# Interface swaps in an antibody Fv against a Rhizobium T5orf172 domain protein

The target was a T5orf172 domain-containing protein from Rhizobium, possibly a single domain of it. Its site was a largely helical surface with adjoining loops, where hydrophobic side chains lay among charged ones.

Target sequence: MPTVKDDYLYVLTHPLYPNLCKIGKTFRPKERLSTYNTSDPYRRFTFAHVEPVFDKNLGEKVVHGLLASFRIGRTEWFRCHPDDAVRTLRSIHASTFVTE

Starting Fv: VH: EVQLQESGPSLVKPSQTLSLTCSVTGDSVGDGINSWIRKFPGNKLEYMGYILAREHTNYHPSLKSRISITRDTSKNQYYLQLNSVTTEDTATYYCARYLLDYWGQGTSVTVSS VL: DIVLTQSPATLSVTPGDSVSLSCRASQSVDVLLHWYQQKSHESPRLLIKYAKYRESGIPSRFSGSGSGTDFTLSINSVETEDFGMYFCQQSKSRPWTFGGGTKLEIK

Predicted structure:
């Protein structure tokens, strides 16, 4: 029986800000996205990527550290195109689901 | 399968610039962390620096004034340039990617008159 | 810079022995500590990432433990192919640094 780890990292995007993204963590991606969309009248927040990881707190810290120069103030938003953020997130190899 | 191979001169004279190439197959240099590491005589390893997908770099502070790491996605290569070398730069140079999951075979570089 | 001190510098064992290699950091690296093996005439190979997670393809006789400043790589029942150099490396604080290595050799 496959064991699904409930730690995830995500890259949050909004079409109004195509060159920005938020990098966050959750153990319930669908519920997390729904919560973001309660603050958008057109419900247009989406995840460009969701990655299962072995430790979401650690994973978030590592990715935020790699992208620190792009961080907007003290927020978890970055002046970084979502595709580049996804590449960075995947490059730390913290997934709990290795298919190799 | 991801493979990395270093290339460049094995002998460089003091004060010259050392230029090395890492050729990557099986993955894109536009993705992930592209690193250079060197191993000195005596088995001491030094993390020299890296370049990320958006050409964001980070360099070892002792090398910052003379190191440059760049990449060329069309050739799927990334590069090390180390200016003003001395005999203390004699080492085996490795390219490695991501969390240093993948390493090249290493290239021995001697700096000597 | 975070200094990683590995001990012992050399560890002489007979195949079948179980061993522990130590890595101590000069300040906390949390669990951002990774272990590599380098055999003669080979490139380093990642064994353990994030203190305790074994890389794909690494035998189960290798395990890692620790957090903060004190880390251990354990090899249960050393095999002849395990002899070589072992390095720890931290990715908590830039510049990222390696330990000085432990040479595992046949007694």

All structures and binding outcomes here were computed, and none was measured. Numbering is sequential along each chain. Binder residues are marked VH or VL, and unmarked residues belong to the target. Each variant was built on and compared with the reference, the best design up to that point.

## 1. VH p.Arg54Gln and p.His56Tyr

In CDR-H2, VH Arg54 formed a salt bridge with Asp84, while VH His56 hydrogen-bonded to Ser69 and lay against Phe70. The variant came out about level and was not kept. The pose shifted: VH Gln54 hydrogen-bonded to Thr88 and the Asp84 backbone, and VH Tyr56 to Asp84. These gains may have offset the lost salt bridge and VH Tyr98 packing.

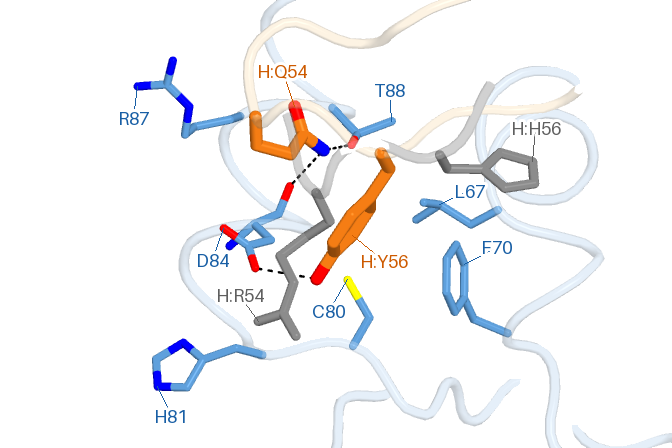
VH p.Arg54Gln and p.His56Tyr (old side chains gray, new orange) near target Phe70, Asp84 and Thr88 (blue). Only one of the repeated predictions is pictured each time, with dashes for its possible hydrogen bonds; only those that persist from model to model count as bonds in the text.

## 2. VH p.Tyr102Phe

VH Tyr102, in CDR-H3, only grazed His93. Removing its hydroxyl was predicted to destabilize the complex. No reliable pose emerged, and so faint a contact did not explain the loss.

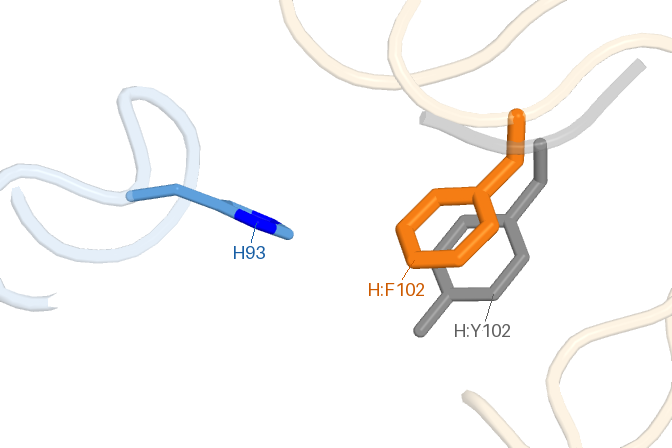
VH p.Tyr102Phe beside target His93.

## 3. VH p.Tyr98His

VH Tyr98, also in CDR-H3, rested against Ser91 and His93. The histidine variant was predicted to bind more weakly, and its placement was uncertain. The smaller ring may have filled this space less well in this reference.

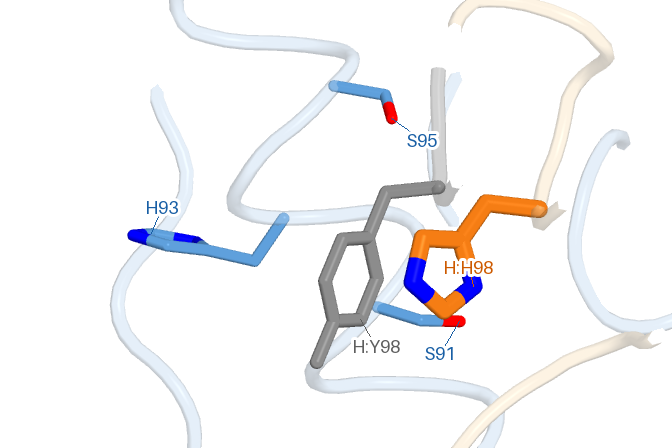
VH p.Tyr98His with target Ser91, His93 and Ser95.

## 4. VH p.Arg54Asp and p.Glu55Asp

VH Arg54 paired with Asp84, whereas VH Glu55 had no steady target contact. This variant came out behind in the prediction, without a dependable pose. A carboxylate facing Asp84 would plausibly be repelled, although neither swap was tested alone.

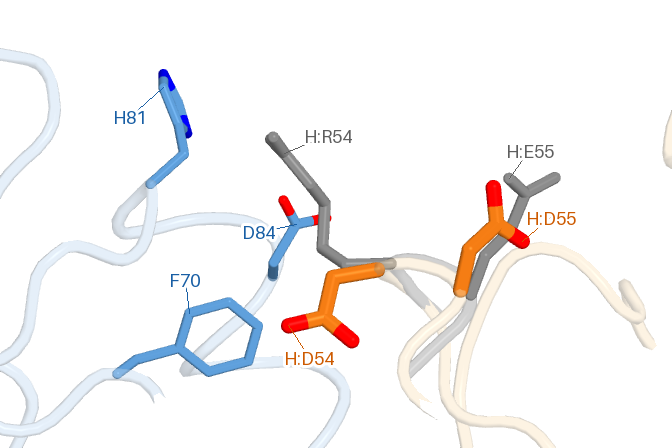
VH p.Arg54Asp and p.Glu55Asp laid onto the reference pose, near target Phe70, His81 and Asp84.

## 5. VH p.Leu52Tyr and VL p.Tyr53Val

VH Leu52 contacted Leu66, and VL Tyr53, in CDR-L2, lay against Phe54. With both replaced, the modelled interface deteriorated and the Fv could not be placed with confidence. Crowding near Leu66 or loss of the aromatic partner for Phe54 could have been responsible.

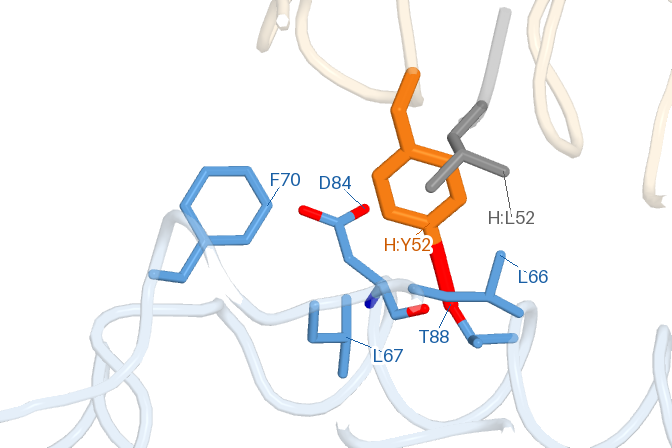
VH p.Leu52Tyr near target Leu66, Leu67 and Phe70.

## 6. VH p.Asp31Arg

VH Asp31, in CDR-H1, made a salt bridge with Arg87. Reversing its charge was predicted to destabilize the complex. The pose was unresolved, but facing one arginine with another probably turned attraction into repulsion.

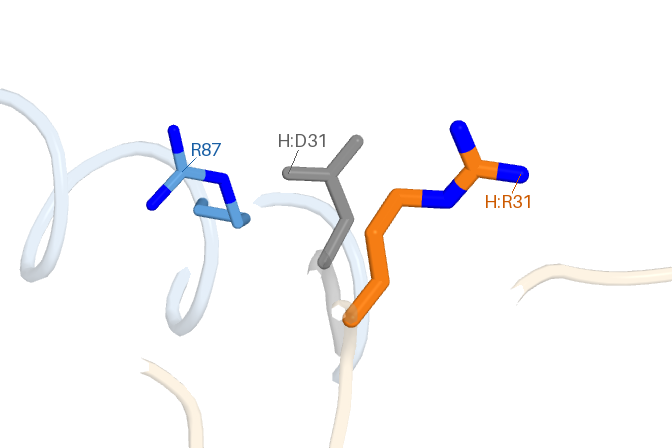
VH p.Asp31Arg beside target Arg87.

## 7. VH p.Tyr50Ala and p.Arg54Tyr

VH Tyr50 brushed Leu66, and VH Arg54 held the salt bridge to Asp84. Weaker binding was predicted for the pair, with no trustworthy pose. Removing a ring near Leu66 or exchanging the charged partner of Asp84 for a rigid aromatic may have contributed.

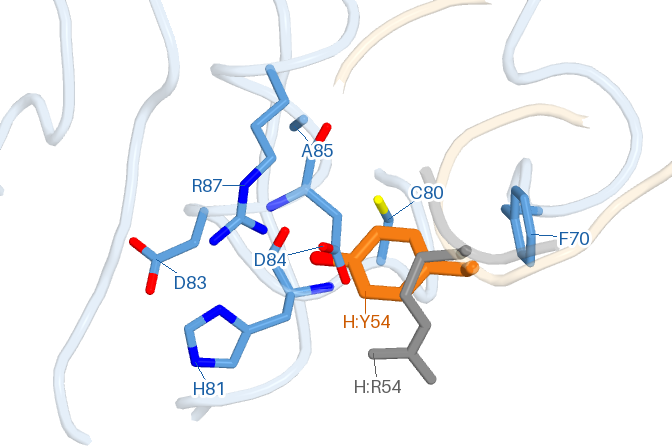
VH p.Arg54Tyr laid onto the reference pose, near target Phe70, Asp84 and Arg87.

## 8. VH p.Gly30Ala and VL p.Glu55Met

VH Gly30 lay at the edge of Arg87, and VL Glu55 had no steady contact. The modelled interface improved, and the variant became the reference.

VH Ala30 remained marginal, but VL Met55 packed against Ser95 and Phe97. In a shifted pose, VH Tyr98 moved from His93 to Ala94, and the VH Asp101 hydrogen bond from His93 to Ser95. A flexible nonpolar side chain probably suited Phe97 better than a carboxylate, though the swaps were not separated.

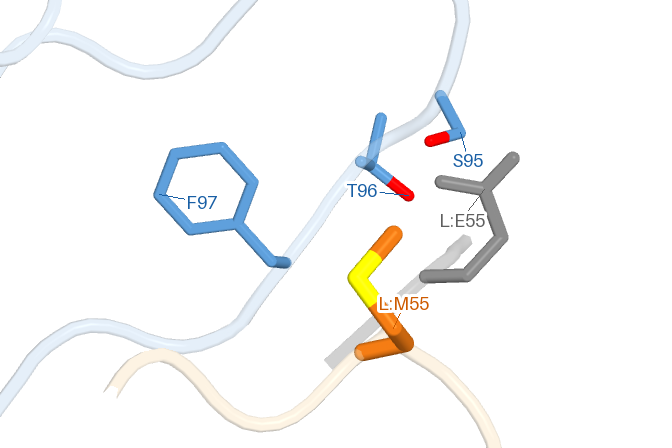
VL p.Glu55Met with target Ser95, Thr96 and Phe97.

## 9. VH p.Leu52Met and p.Tyr98His

VH Leu52 now only skimmed Leu66, while VH Tyr98 contacted Ser91 and Ala94. The variant was predicted to bind more tightly, and both swaps were carried forward.

VH His98 kept that packing and added a hydrogen bond to Ser91, while VH Met52 lightly touched Leu66, Leu67 and Thr88. Because the same histidine swap had fallen behind in variant 3, its value apparently depended on the shifted pose or the accompanying methionine.

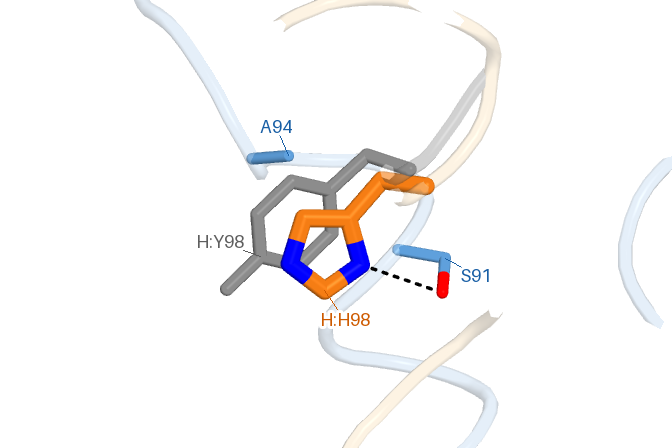
VH p.Tyr98His with target Ser91 and Ala94.

## 10. VL p.Tyr53Phe

VL Tyr53 lay against Phe54, Phe97 and Thr99. The prediction was essentially unchanged, so tyrosine stayed. Phenylalanine made the same contacts, suggesting that the ring mattered more than the hydroxyl.

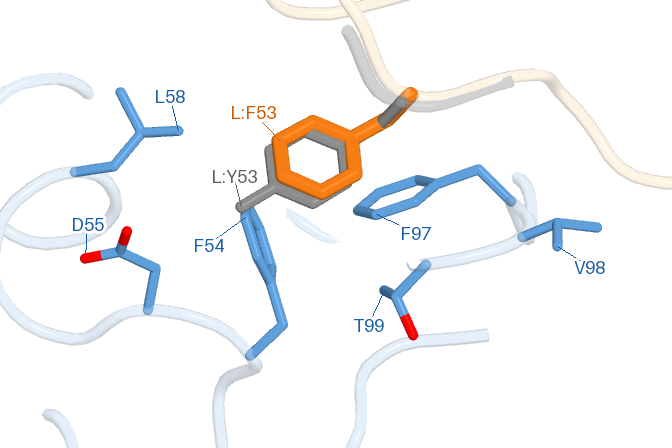
VL p.Tyr53Phe among target Phe54, Phe97 and Thr99.

## 11. VH p.Leu99Val

VH Leu99, in CDR-H3, made glancing contact with Val62, Leu66 and Ser91. Shortening it left the modelled interface about as good, and the reference stood. VH Val99 had no steady contact. A new backbone hydrogen bond between VH Gly32 and Arg87 may have balanced the one lost between VH His98 and Ser91.

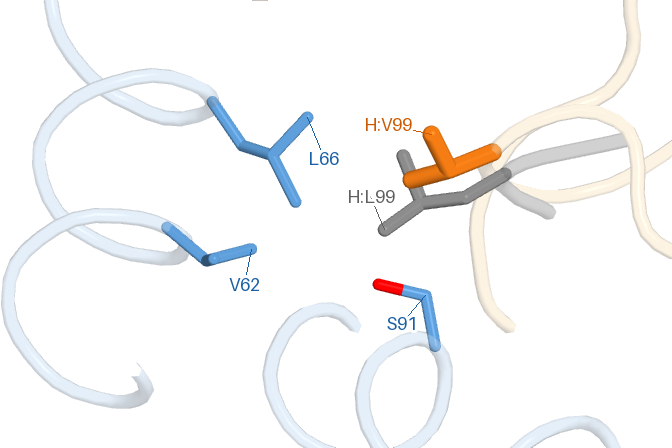
VH p.Leu99Val near target Val62, Leu66 and Ser91.

## 12. VH p.Gly32Asn and p.Ile33Val

In CDR-H1, VH Gly32 sat just within reach of Arg87 and Ser91, and VH Ile33 packed against Leu66. The variant came out far behind in the prediction. Neither new residue held a steady contact, and VH His98, VH Asp101 and VH Tyr102 lost contacts with Ala94. Valine may have been too short for Leu66, or asparagine may have distorted the loop.

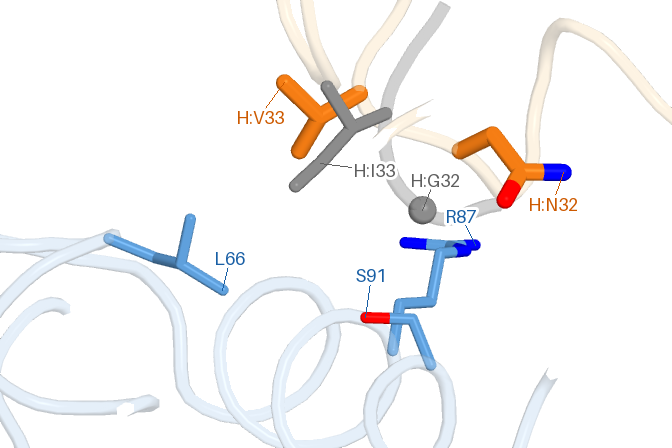
VH p.Gly32Asn and p.Ile33Val near target Leu66, Arg87 and Ser91.

## 13. VH p.Tyr102Asn and VL p.Tyr50Pro

VH Tyr102 now packed against Ala94 and hydrogen-bonded to its backbone, while VL Tyr50 covered Phe54, Leu58 and Val62. Together the swaps were predicted to destabilize the complex severely, and no credible pose remained. Both removed aromatic packing, and proline may also have bent CDR-L2.

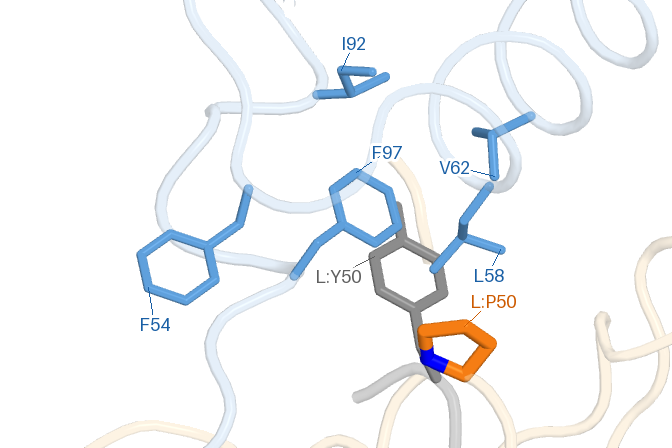
VL p.Tyr50Pro facing target Phe54, Leu58 and Val62.

## 14. VH p.Asp101Phe and VL p.Asp30Ser

VH Asp101 contacted Ala94 and hydrogen-bonded to the side chain and backbone of Ser95. VL Asp30, in CDR-L1, formed a salt bridge with Lys61. The modelled interface deteriorated sharply. VH Phe101 found no steady contact, VL Ser30 made only a hydrogen bond to Lys61, and VH His98 lost its bond to Ser91. The combined loss of polar anchors was the likely cause.

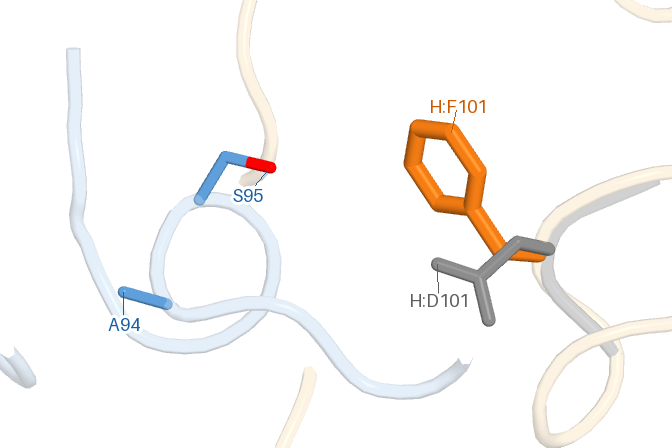
VH p.Asp101Phe beside target Ala94 and Ser95.

## 15. VH p.Ala53Ile

VH Ala53, in CDR-H2, touched Asp84. Isoleucine was predicted to stabilize the complex and was kept. It reached Phe70 and Arg87 as well as Asp84, VH Asp31 met Arg90, and VH Gly32 gained a backbone hydrogen bond with Arg87. The larger nonpolar side chain probably filled spare room, outweighing the loss of the salt bridge from VH Arg54 to Asp84.

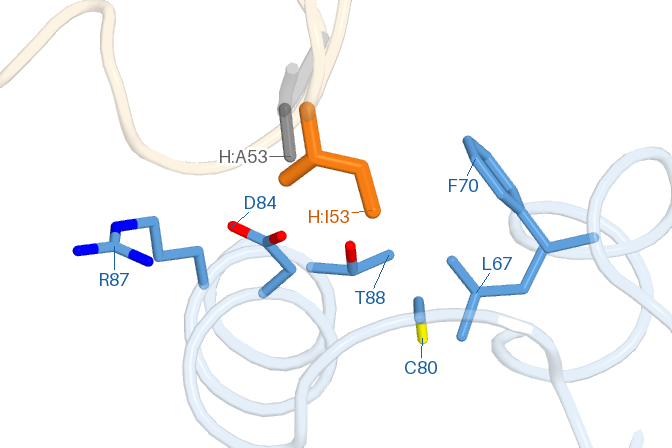
VH p.Ala53Ile among target Phe70, Asp84 and Arg87.

## Final design and target preferences

Variant 15 was the best overall, with a confidently modelled interface and much tighter predicted binding than the starting Fv. It carried VH p.Gly30Ala, p.Leu52Met, p.Ala53Ile and p.Tyr98His, and VL p.Glu55Met.

Final Fv: VH: EVQLQESGPSLVKPSQTLSLTCSVTGDSVADGINSWIRKFPGNKLEYMGYIMIREHTNYHPSLKSRISITRDTSKNQYYLQLNSVTTEDTATYYCARHLLDYWGQGTSVTVSS VL: DIVLTQSPATLSVTPGDSVSLSCRASQSVDVLLHWYQQKSHESPRLLIKYAKYRMSGIPSRFSGSGSGTDFTLSINSVETEDFGMYFCQQSKSRPWTFGGGTKLEIK

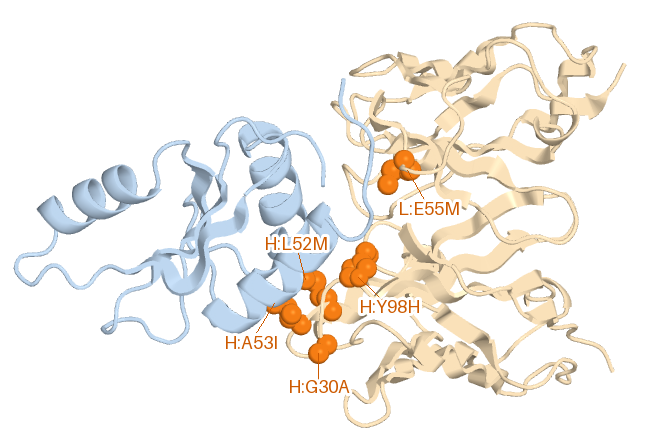
The final complex, with the target pale blue, the binder pale orange and side chains that differ from the start as orange spheres.

The predictions favored broad nonpolar coverage. This meant aromatic rings at VL 50 and VL 53 against Phe54 and its neighbors, methionine at VL 55 against Phe97, and VH Ile33 and VL Trp96 on Leu66. Near Phe70 they favored VH Met52 and VH Ile53, the latter being the only gain traced to a single swap.

The favored polar partners were VL Asp30 for Lys61, VH Asp101 for Ser95, VH Tyr102 for the Ala94 backbone and, in the later background, VH His98 for Ser91. The salt bridge to Asp84 appeared dispensable.

The predictions argued against arginine at VH 31 and phenylalanine at VH 102. With less certainty, because the swaps came in pairs, they also disfavored aspartate or tyrosine at VH 54, altering VH Gly32 and VH Ile33, and removing the CDR-L2 rings or the aspartates facing Lys61 and Ser95.